# Reviewing a minibinder for a bacterial HEPN domain

The binder covers a largely helical face of a bacterial HEPN domain-containing protein, rich in acidic side chains, along with an adjoining loop that carries a tyrosine and a pair of glycines. The design is a 93-residue minibinder that meets this surface with two helices.

Target sequence: MTTREDNPQDWFLFGADRLRGADVLFQAQGVTYLGIEALHEAVERYLKGYLVSKEQKLERTHDLARLLERAMAFDDGFEPYTLLADDLTQRFRAQHYPGGDLTDVGADYEALRKKAGDLIDLILKLTPQKHSK

Starting binder: DDDDRREDLEKEERRLRRRIRWHRRVLRRYKARFRKYLRKYRRYRRSGDDDDEAAIRRLRVLLAFALADIARSLYKLKQYRSELREVEEEKRQ

In silico complex, binder last:
């Protein structure tokens, strides 16, 4: 079954896949660079799914603060997640390059993961499933 | 009619003020991050330790991201403030 860029639920499918991957990695190995990337990619897909549900054209970006800014045009409930979005984006960028260590990007992962979950829950609450038939 | 026009202008004013507040908030973070990375970069450069070459290259990349973030937010602030002035002017008519 071919997934569709204009279907919010397909973006959520991709986001859930990444989130599950991040959780499996954390349970198996604790904080990892790959887990940081997967958590960021999960939130990105959920934010893009939300924007698609608001009939917005997507841009190719990994900047969650920018995606969150666009989401805030439709609901003020996103405002508490401004720091989370910036923090995830910074960790995503920083973990791609040698010369740092895991503490730079992995600190407080469980708190970060919990707040990312809260944002994802908000997105799902604001994006009721449409009949696709 | 004038009620619909005023409602539309009030809605746009609120939208623009939210976007300005948001960019002011994130701009403070981007500038603080740029200054932090710049201090680390200068410290590594002064030491001259060959073991720090990867860290220096990484900081150059992170500095470039921070500069791009600053530039984008300054541009958006200029744009939104200009639009807000136009809305405020139109409300006075």
């Amino acid at each position: 079954m071919t997934t569709r860029e204009d279907n919010p639920q397909d973006w959520f499918l991709f986001g859930a896949d990444r989130l599950r991957g991040a959780d499996v990695l954390f349970q198996a190995q604790g904080v990892t660079y790959l887990g940081i990337e997967a958590l960021h990619e999960a939130v990105e897909r959920y934010l893009k799914g939300y924007l698609v549900s608001k009939e917005q054209k997507l841009e190719r970006t990994h900047d969650l603060a920018r995606l969150l800014e666009r989401a805030m045009a439709f609901d003020d409930g996103f405002e508490p997640y401004t720091l989370l979005a910036d923090d995830l984006t910074q960790r995503f960028r920083a973990q791609h390059y040698p010369g740092g260590d895991l503490t730079d990007v992995g600190a407080d992962y469980e708190a970060l993961r919990k707040k990312a979950g809260d944002l994802i829950d908000l997105i799902l609450k604001l994006t009721p499933q449409k009949h696709s038939k | 009619d004038d009620d619909d026009r005023r409602e539309d202008l009030e809605k746009e004013e609120r939208r623009l003020r939210r976007r300005i507040r948001w960019h002011r908030r994130v701009l403070r973070r981007y500038k603080a991050r740029f200054r932090k990375y710049l201090r680390k970069y200068r410290r590594y450069r002064r030491s001259g330790d060959d073991d720090d070459e990867a860290a220096i290259r990484r900081l150059r990349v992170l500095l470039a991201f921070a500069l791009a973030d600053i530039a984008r937010s300054l541009y958006k602030l200029k744009q939104y403030r200009s639009e807000l002035r136009e809305v405020e002017e139109e409300k006075r008519q």

All structures and binding effects here are computed predictions, not measurements. Each variant is compared with the parent sequence, meaning the best design up to that point, and every swap is in the binder.

## The charged helical face

R72→F replaces a second-helix arginine that pairs with target E69 but also lies against the like-charged target R66. The predicted stability of the complex is about the same, so the parent stays. Phenylalanine still rests on R66, and binder Y80 picks up a hydrogen bond to E69. Relief from repulsion may offset the lost salt bridge.

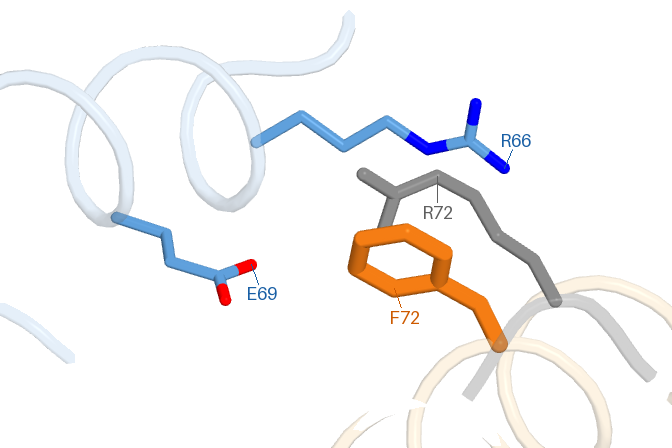
R72→F beside target R66 and E69, with the old side chain in gray, the new one in orange and target residues in blue. Dashes in these pictures mark polar contacts in a single prediction; only those that persist from model to model count as bonds in the text.

On the first helix, R29→A trims an arginine that lies on target L83 and forms a salt bridge with target D86. The swap is predicted to stabilize the complex and is carried forward. Alanine only grazes those residues, but binder Y30 now settles against D86 and binder W22 hydrogen-bonds to target T82. Removing the long side chain may let its neighbors fit better.

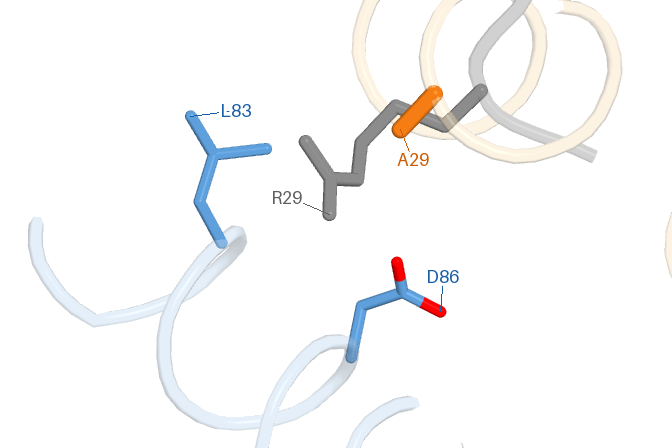
R29→A with target L83 and D86.

## The loop and the flanking helices

R58→Y alters a second-helix residue that lies along the target's glycine-bearing loop, hydrogen-bonds to the backbone of target A94 and Y97, and pairs with target D104. This variant is predicted to destabilize the complex and is dropped. Tyrosine covers the same loop and adds target P98, but makes neither the hydrogen bonds nor the salt bridge. Surface coverage apparently cannot replace arginine's polar contacts.

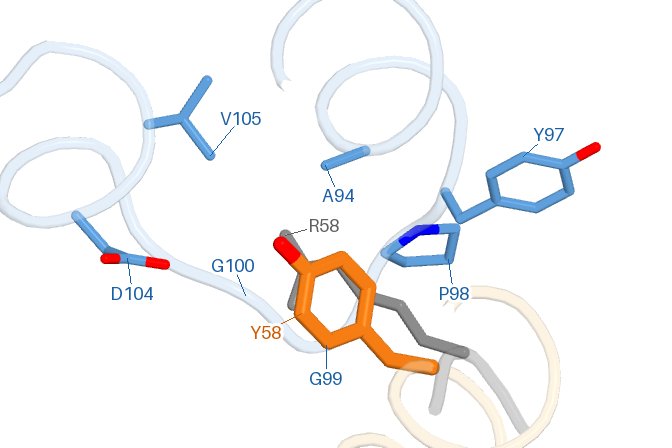
R58→Y with target A94, Y97 through G100, and D104.

W22→R exchanges a first-helix tryptophan that spreads over target A65, E69, M72 and T82. A large destabilization is predicted, and the swap is rejected. Arginine lies instead against target E79 and P80, pairing with E79, while binder R19 and H23 lose their polar links to target E69. A flexible, charged side chain probably suits this partly nonpolar patch poorly.

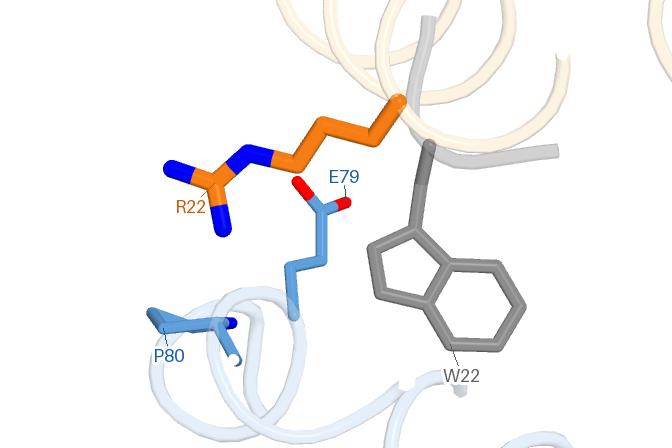
W22→R with target E79 and P80, the old binder overlaid on the new pose.

In the second helix, L62→N puts a small polar group in place of a leucine that rests on target R93 and A94. It is predicted to destabilize the complex severely and is discarded. No reliable binding arrangement emerges, so new contacts cannot be read. The leucine plausibly supplies nonpolar packing that an amide cannot.

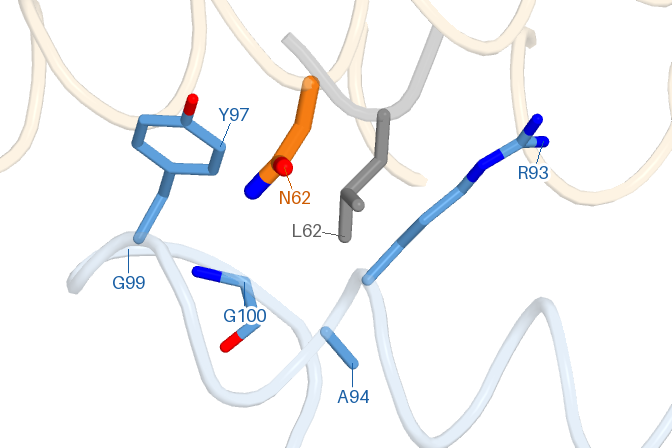
L62→N with target R93, A94 and Y97.

L62→V keeps that same contact site nonpolar but shortens the side chain. Here too the complex is predicted to be far less stable, and leucine stays. The binder's placement is again uncertain. Hydrophobicity alone seems insufficient: valine has less reach and is also less favorable in a helix.

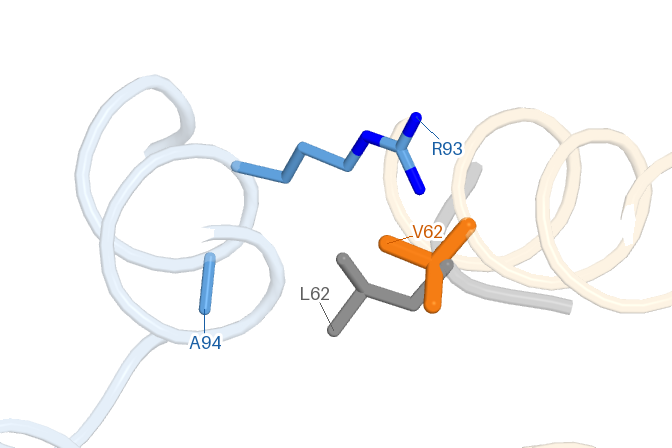
L62→V with target R93 and A94.

The next variant combines R14→A, R25→E and L62→F. In the parent, R14 has no lasting target contact, R25 skims target E79, T82 and L83, and L62 sits on target R93 and A94. Together the swaps are predicted to destabilize the complex, and none is kept. Phenylalanine retains leucine's partners, A14 and E25 make no consistent contact, and binder K40 loses its salt bridge to target D104. The bulkier ring or a new negative charge near E79 could be responsible, but their effects cannot be separated.

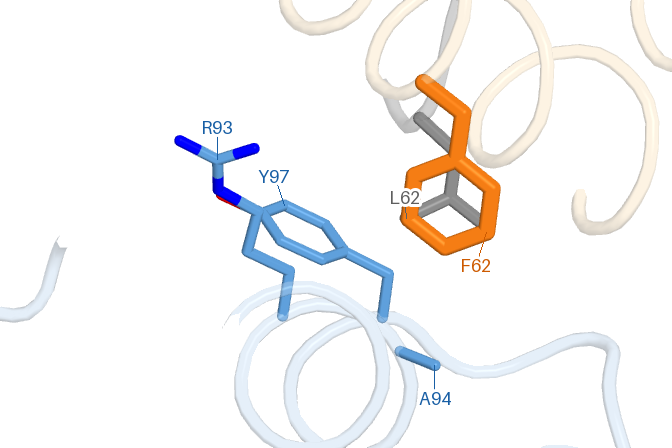
L62→F with target R93, A94 and Y97.

## Along the first helix and around its edges

V26→L lengthens a first-helix residue that only brushes target T82. The change is predicted to stabilize the complex and joins A29 in the parent sequence. Leucine reaches target A65, T82 and D86, probably filling space that valine leaves open.

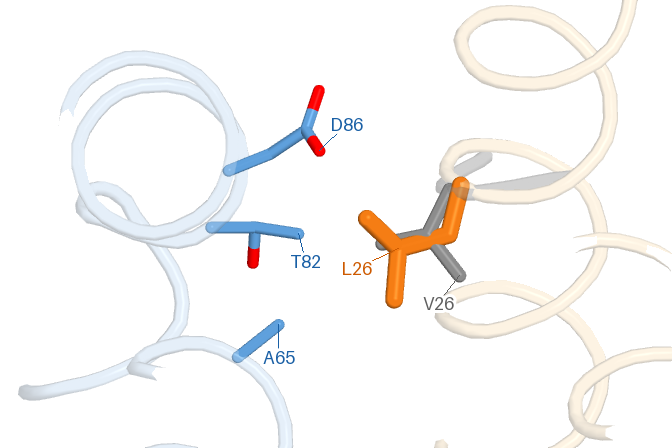
V26→L with target A65, T82 and D86.

Farther along that helix, Y37→F removes the hydroxyl from a tyrosine that hydrogen-bonds to target Q90. Predicted stability hardly moves, and tyrosine is retained. Phenylalanine makes only glancing contact with Q90, suggesting that the hydrogen bond contributes little.

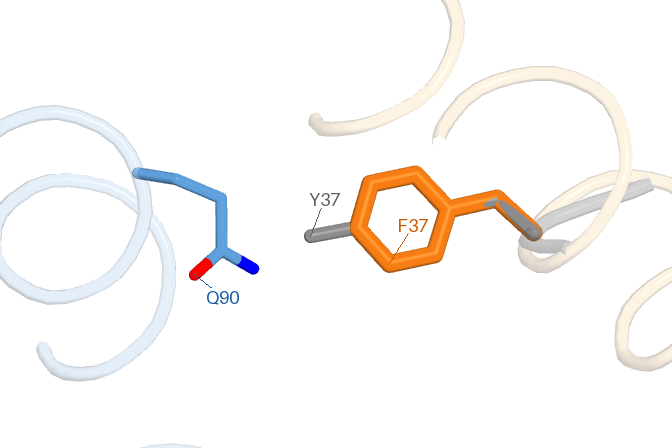
Y37→F with target Q90.

Y75→R changes a second-helix position with no persistent target contact. The complex is predicted to be about as stable as before, so the parent stands. Arginine finds no partner either, which likely explains the indifference.

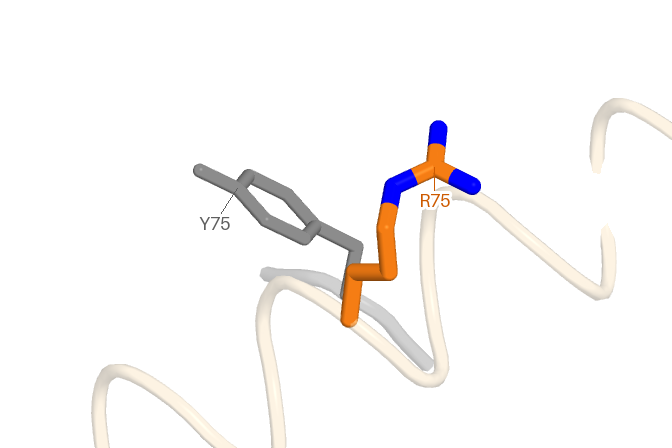
Y75→R, with no target residue near enough to draw.

R33→S shortens a first-helix arginine that pairs with target D86 and leans on target Q90. No appreciable change in stability is predicted, and the swap is not adopted. Serine keeps just a light touch on Q90. The salt bridge appears dispensable, perhaps because water competes well for these charges.

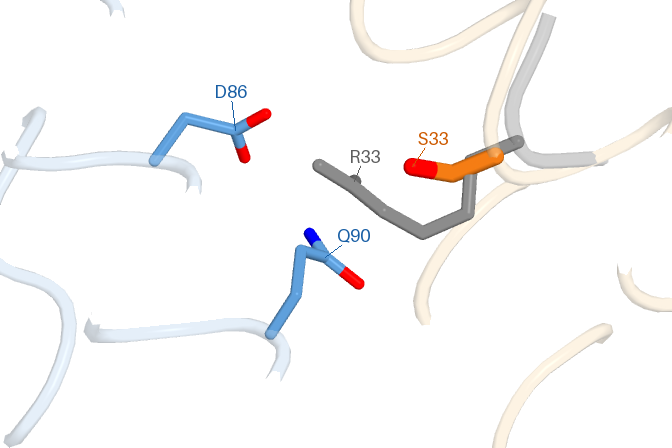
R33→S with target D86 and Q90.

L26→W, Y37→K and L62→Q are tested together. They replace the leucine on target A65, T82 and D86, the tyrosine bonded to target Q90, and the leucine on target R93 and A94. The combination is predicted to destabilize the complex greatly and is set aside. It yields no trustworthy arrangement to inspect. A polar residue at binder position 62 is a suspect, given the asparagine result, though tryptophan could also crowd position 26.

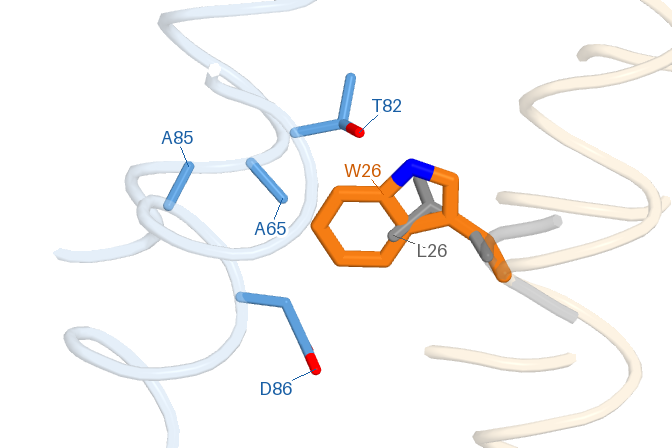
L26→W with target A65, T82, A85 and D86.

H23→L replaces a first-helix histidine that lies against target E69 and hydrogen-bonds to it. The prediction is a less stable complex, so histidine remains. Leucine makes no steady contact, and although binder K76 now pairs with E69, it also approaches the like-charged target R66. The glutamate seems to favor a polar partner at position 23.

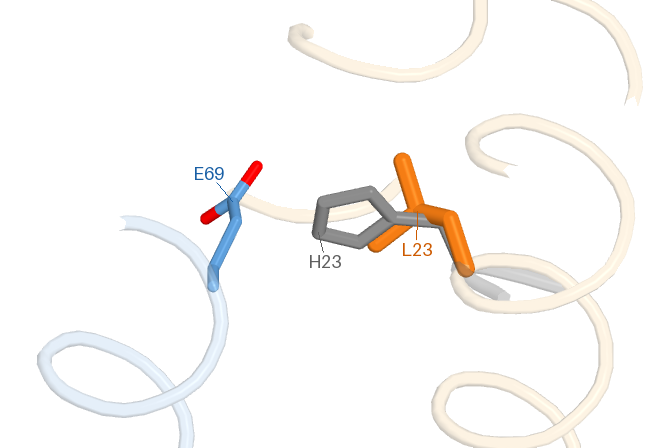
H23→L with target E69.

Another first-helix variant carries R19→Q, R25→Q and Y37→R. Beforehand, R19 rests on target M72, R25 pairs with target E79 and touches target L83, and Y37 bonds to target Q90. These swaps are jointly predicted to destabilize the complex and are not retained. Q19 and R37 barely reach the target, while Q25 lies on target T82 and L83 without a salt bridge. Less positive charge near the acidic patch may matter, but no single swap can be blamed.

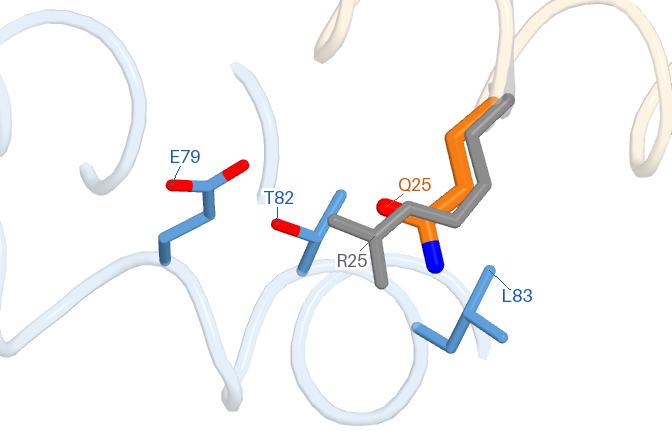
R25→Q with target E79, T82 and L83.

## The loop and the acidic patch

R58→Y is now tried on the parent containing L26, where arginine still bonds to the backbone of target A94 and Y97 and pairs with target D104. Once more it is predicted to destabilize the complex and is rejected. Tyrosine lies across the loop without those polar contacts, and binder A55 again loses touch with target G99. The repeat supports a specific role for arginine.

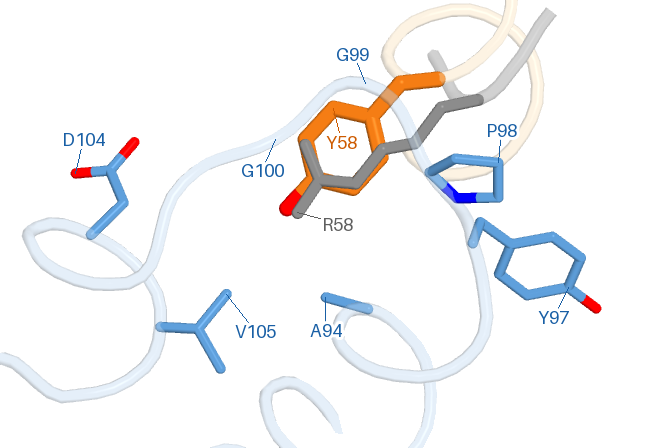
R58→Y in the L26 background, with target A94, Y97 through G100, and D104.

W22→I, Y30→R and K76→L span both helices. The tryptophan covers target A65, E69, M72 and T82, the tyrosine rests on target D86, and the lysine grazes target E69. This set is predicted to stabilize the complex and becomes the parent sequence. I22 sits on target E79 and T82, R30 forms a salt bridge with D86, and L76 lies against E69. Binder R15 and R19 also gain salt bridges to target D76. The smaller nonpolar residue at 22 may let the helix reseat, though the gain belongs to the three swaps together.

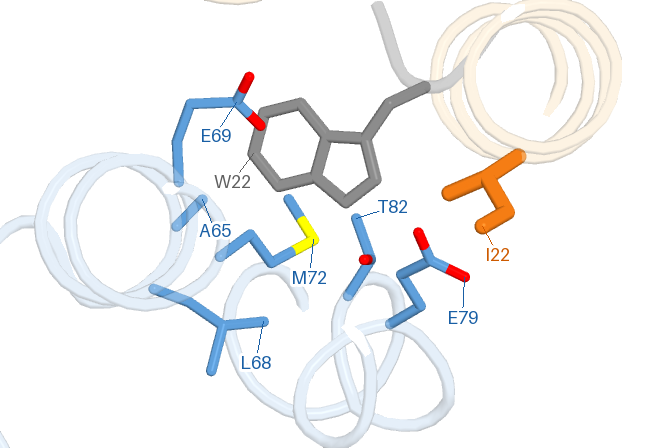
W22→I with target A65, L68, E69, M72, E79 and T82.

R39→A removes a first-helix arginine that has no regular contact with the target. Predicted stability is essentially unchanged, and the parent is kept. Alanine also stays clear of the target, consistent with a position outside the interface.

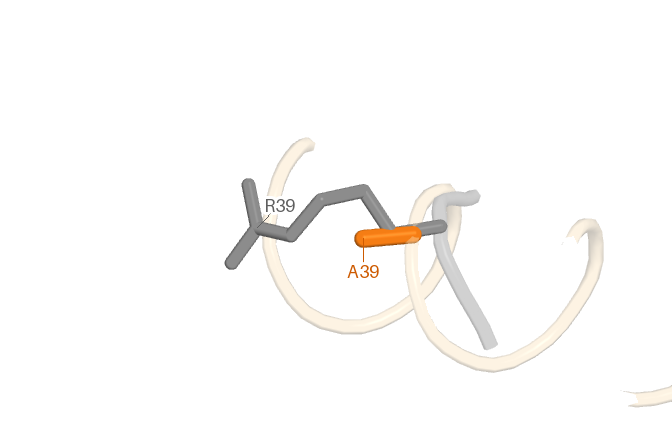
R39→A, with no target residue within drawing range.

## What this surface asks of a binder

The best design carries W22→I, V26→L, R29→A, Y30→R and K76→L. It is predicted to form a far more stable complex than the starting binder, with a confidently modelled interface.

Final binder: DDDDRREDLEKEERRLRRRIRIHRRLLRARKARFRKYLRKYRRYRRSGDDDDEAAIRRLRVLLAFALADIARSLYLLKQYRSELREVEEEKRQ

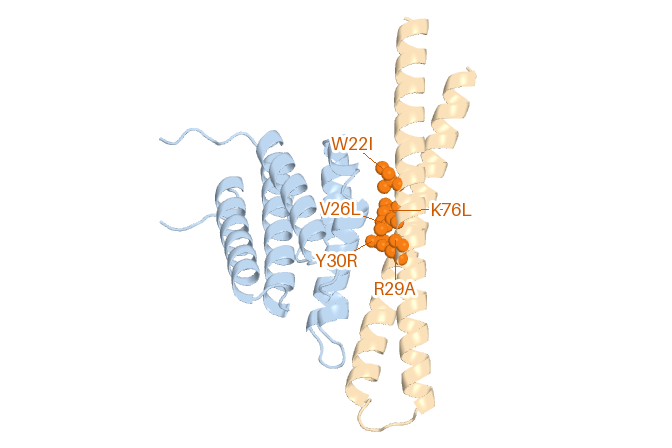
The final complex, with the target in pale blue, the binder in pale orange and side chains that differ from the start as orange spheres.

At the loop end, the predictions favor arginine at binder position 58, bonding to the target backbone and D104, and leucine at 62 against target R93 and A94. On the helical face, they favor leucine at 26 over target T82, a small residue at 29, and a hydrogen-bonding histidine at 23 for target E69. Position 22 accommodates nonpolar tryptophan or, alongside R30 and L76, isoleucine. Binder arginines 15, 18, 19 and 30 complement the target's acidic D76, E79 and D86, although their individual contributions are untested.

The single swaps tried at binder positions 33, 37, 39, 72 and 75 make little predicted difference, so not every salt bridge or hydrogen bond needs preserving. The predictions argue against a shorter or polar residue at 62, tyrosine at 58, arginine at 22 and leucine at 23.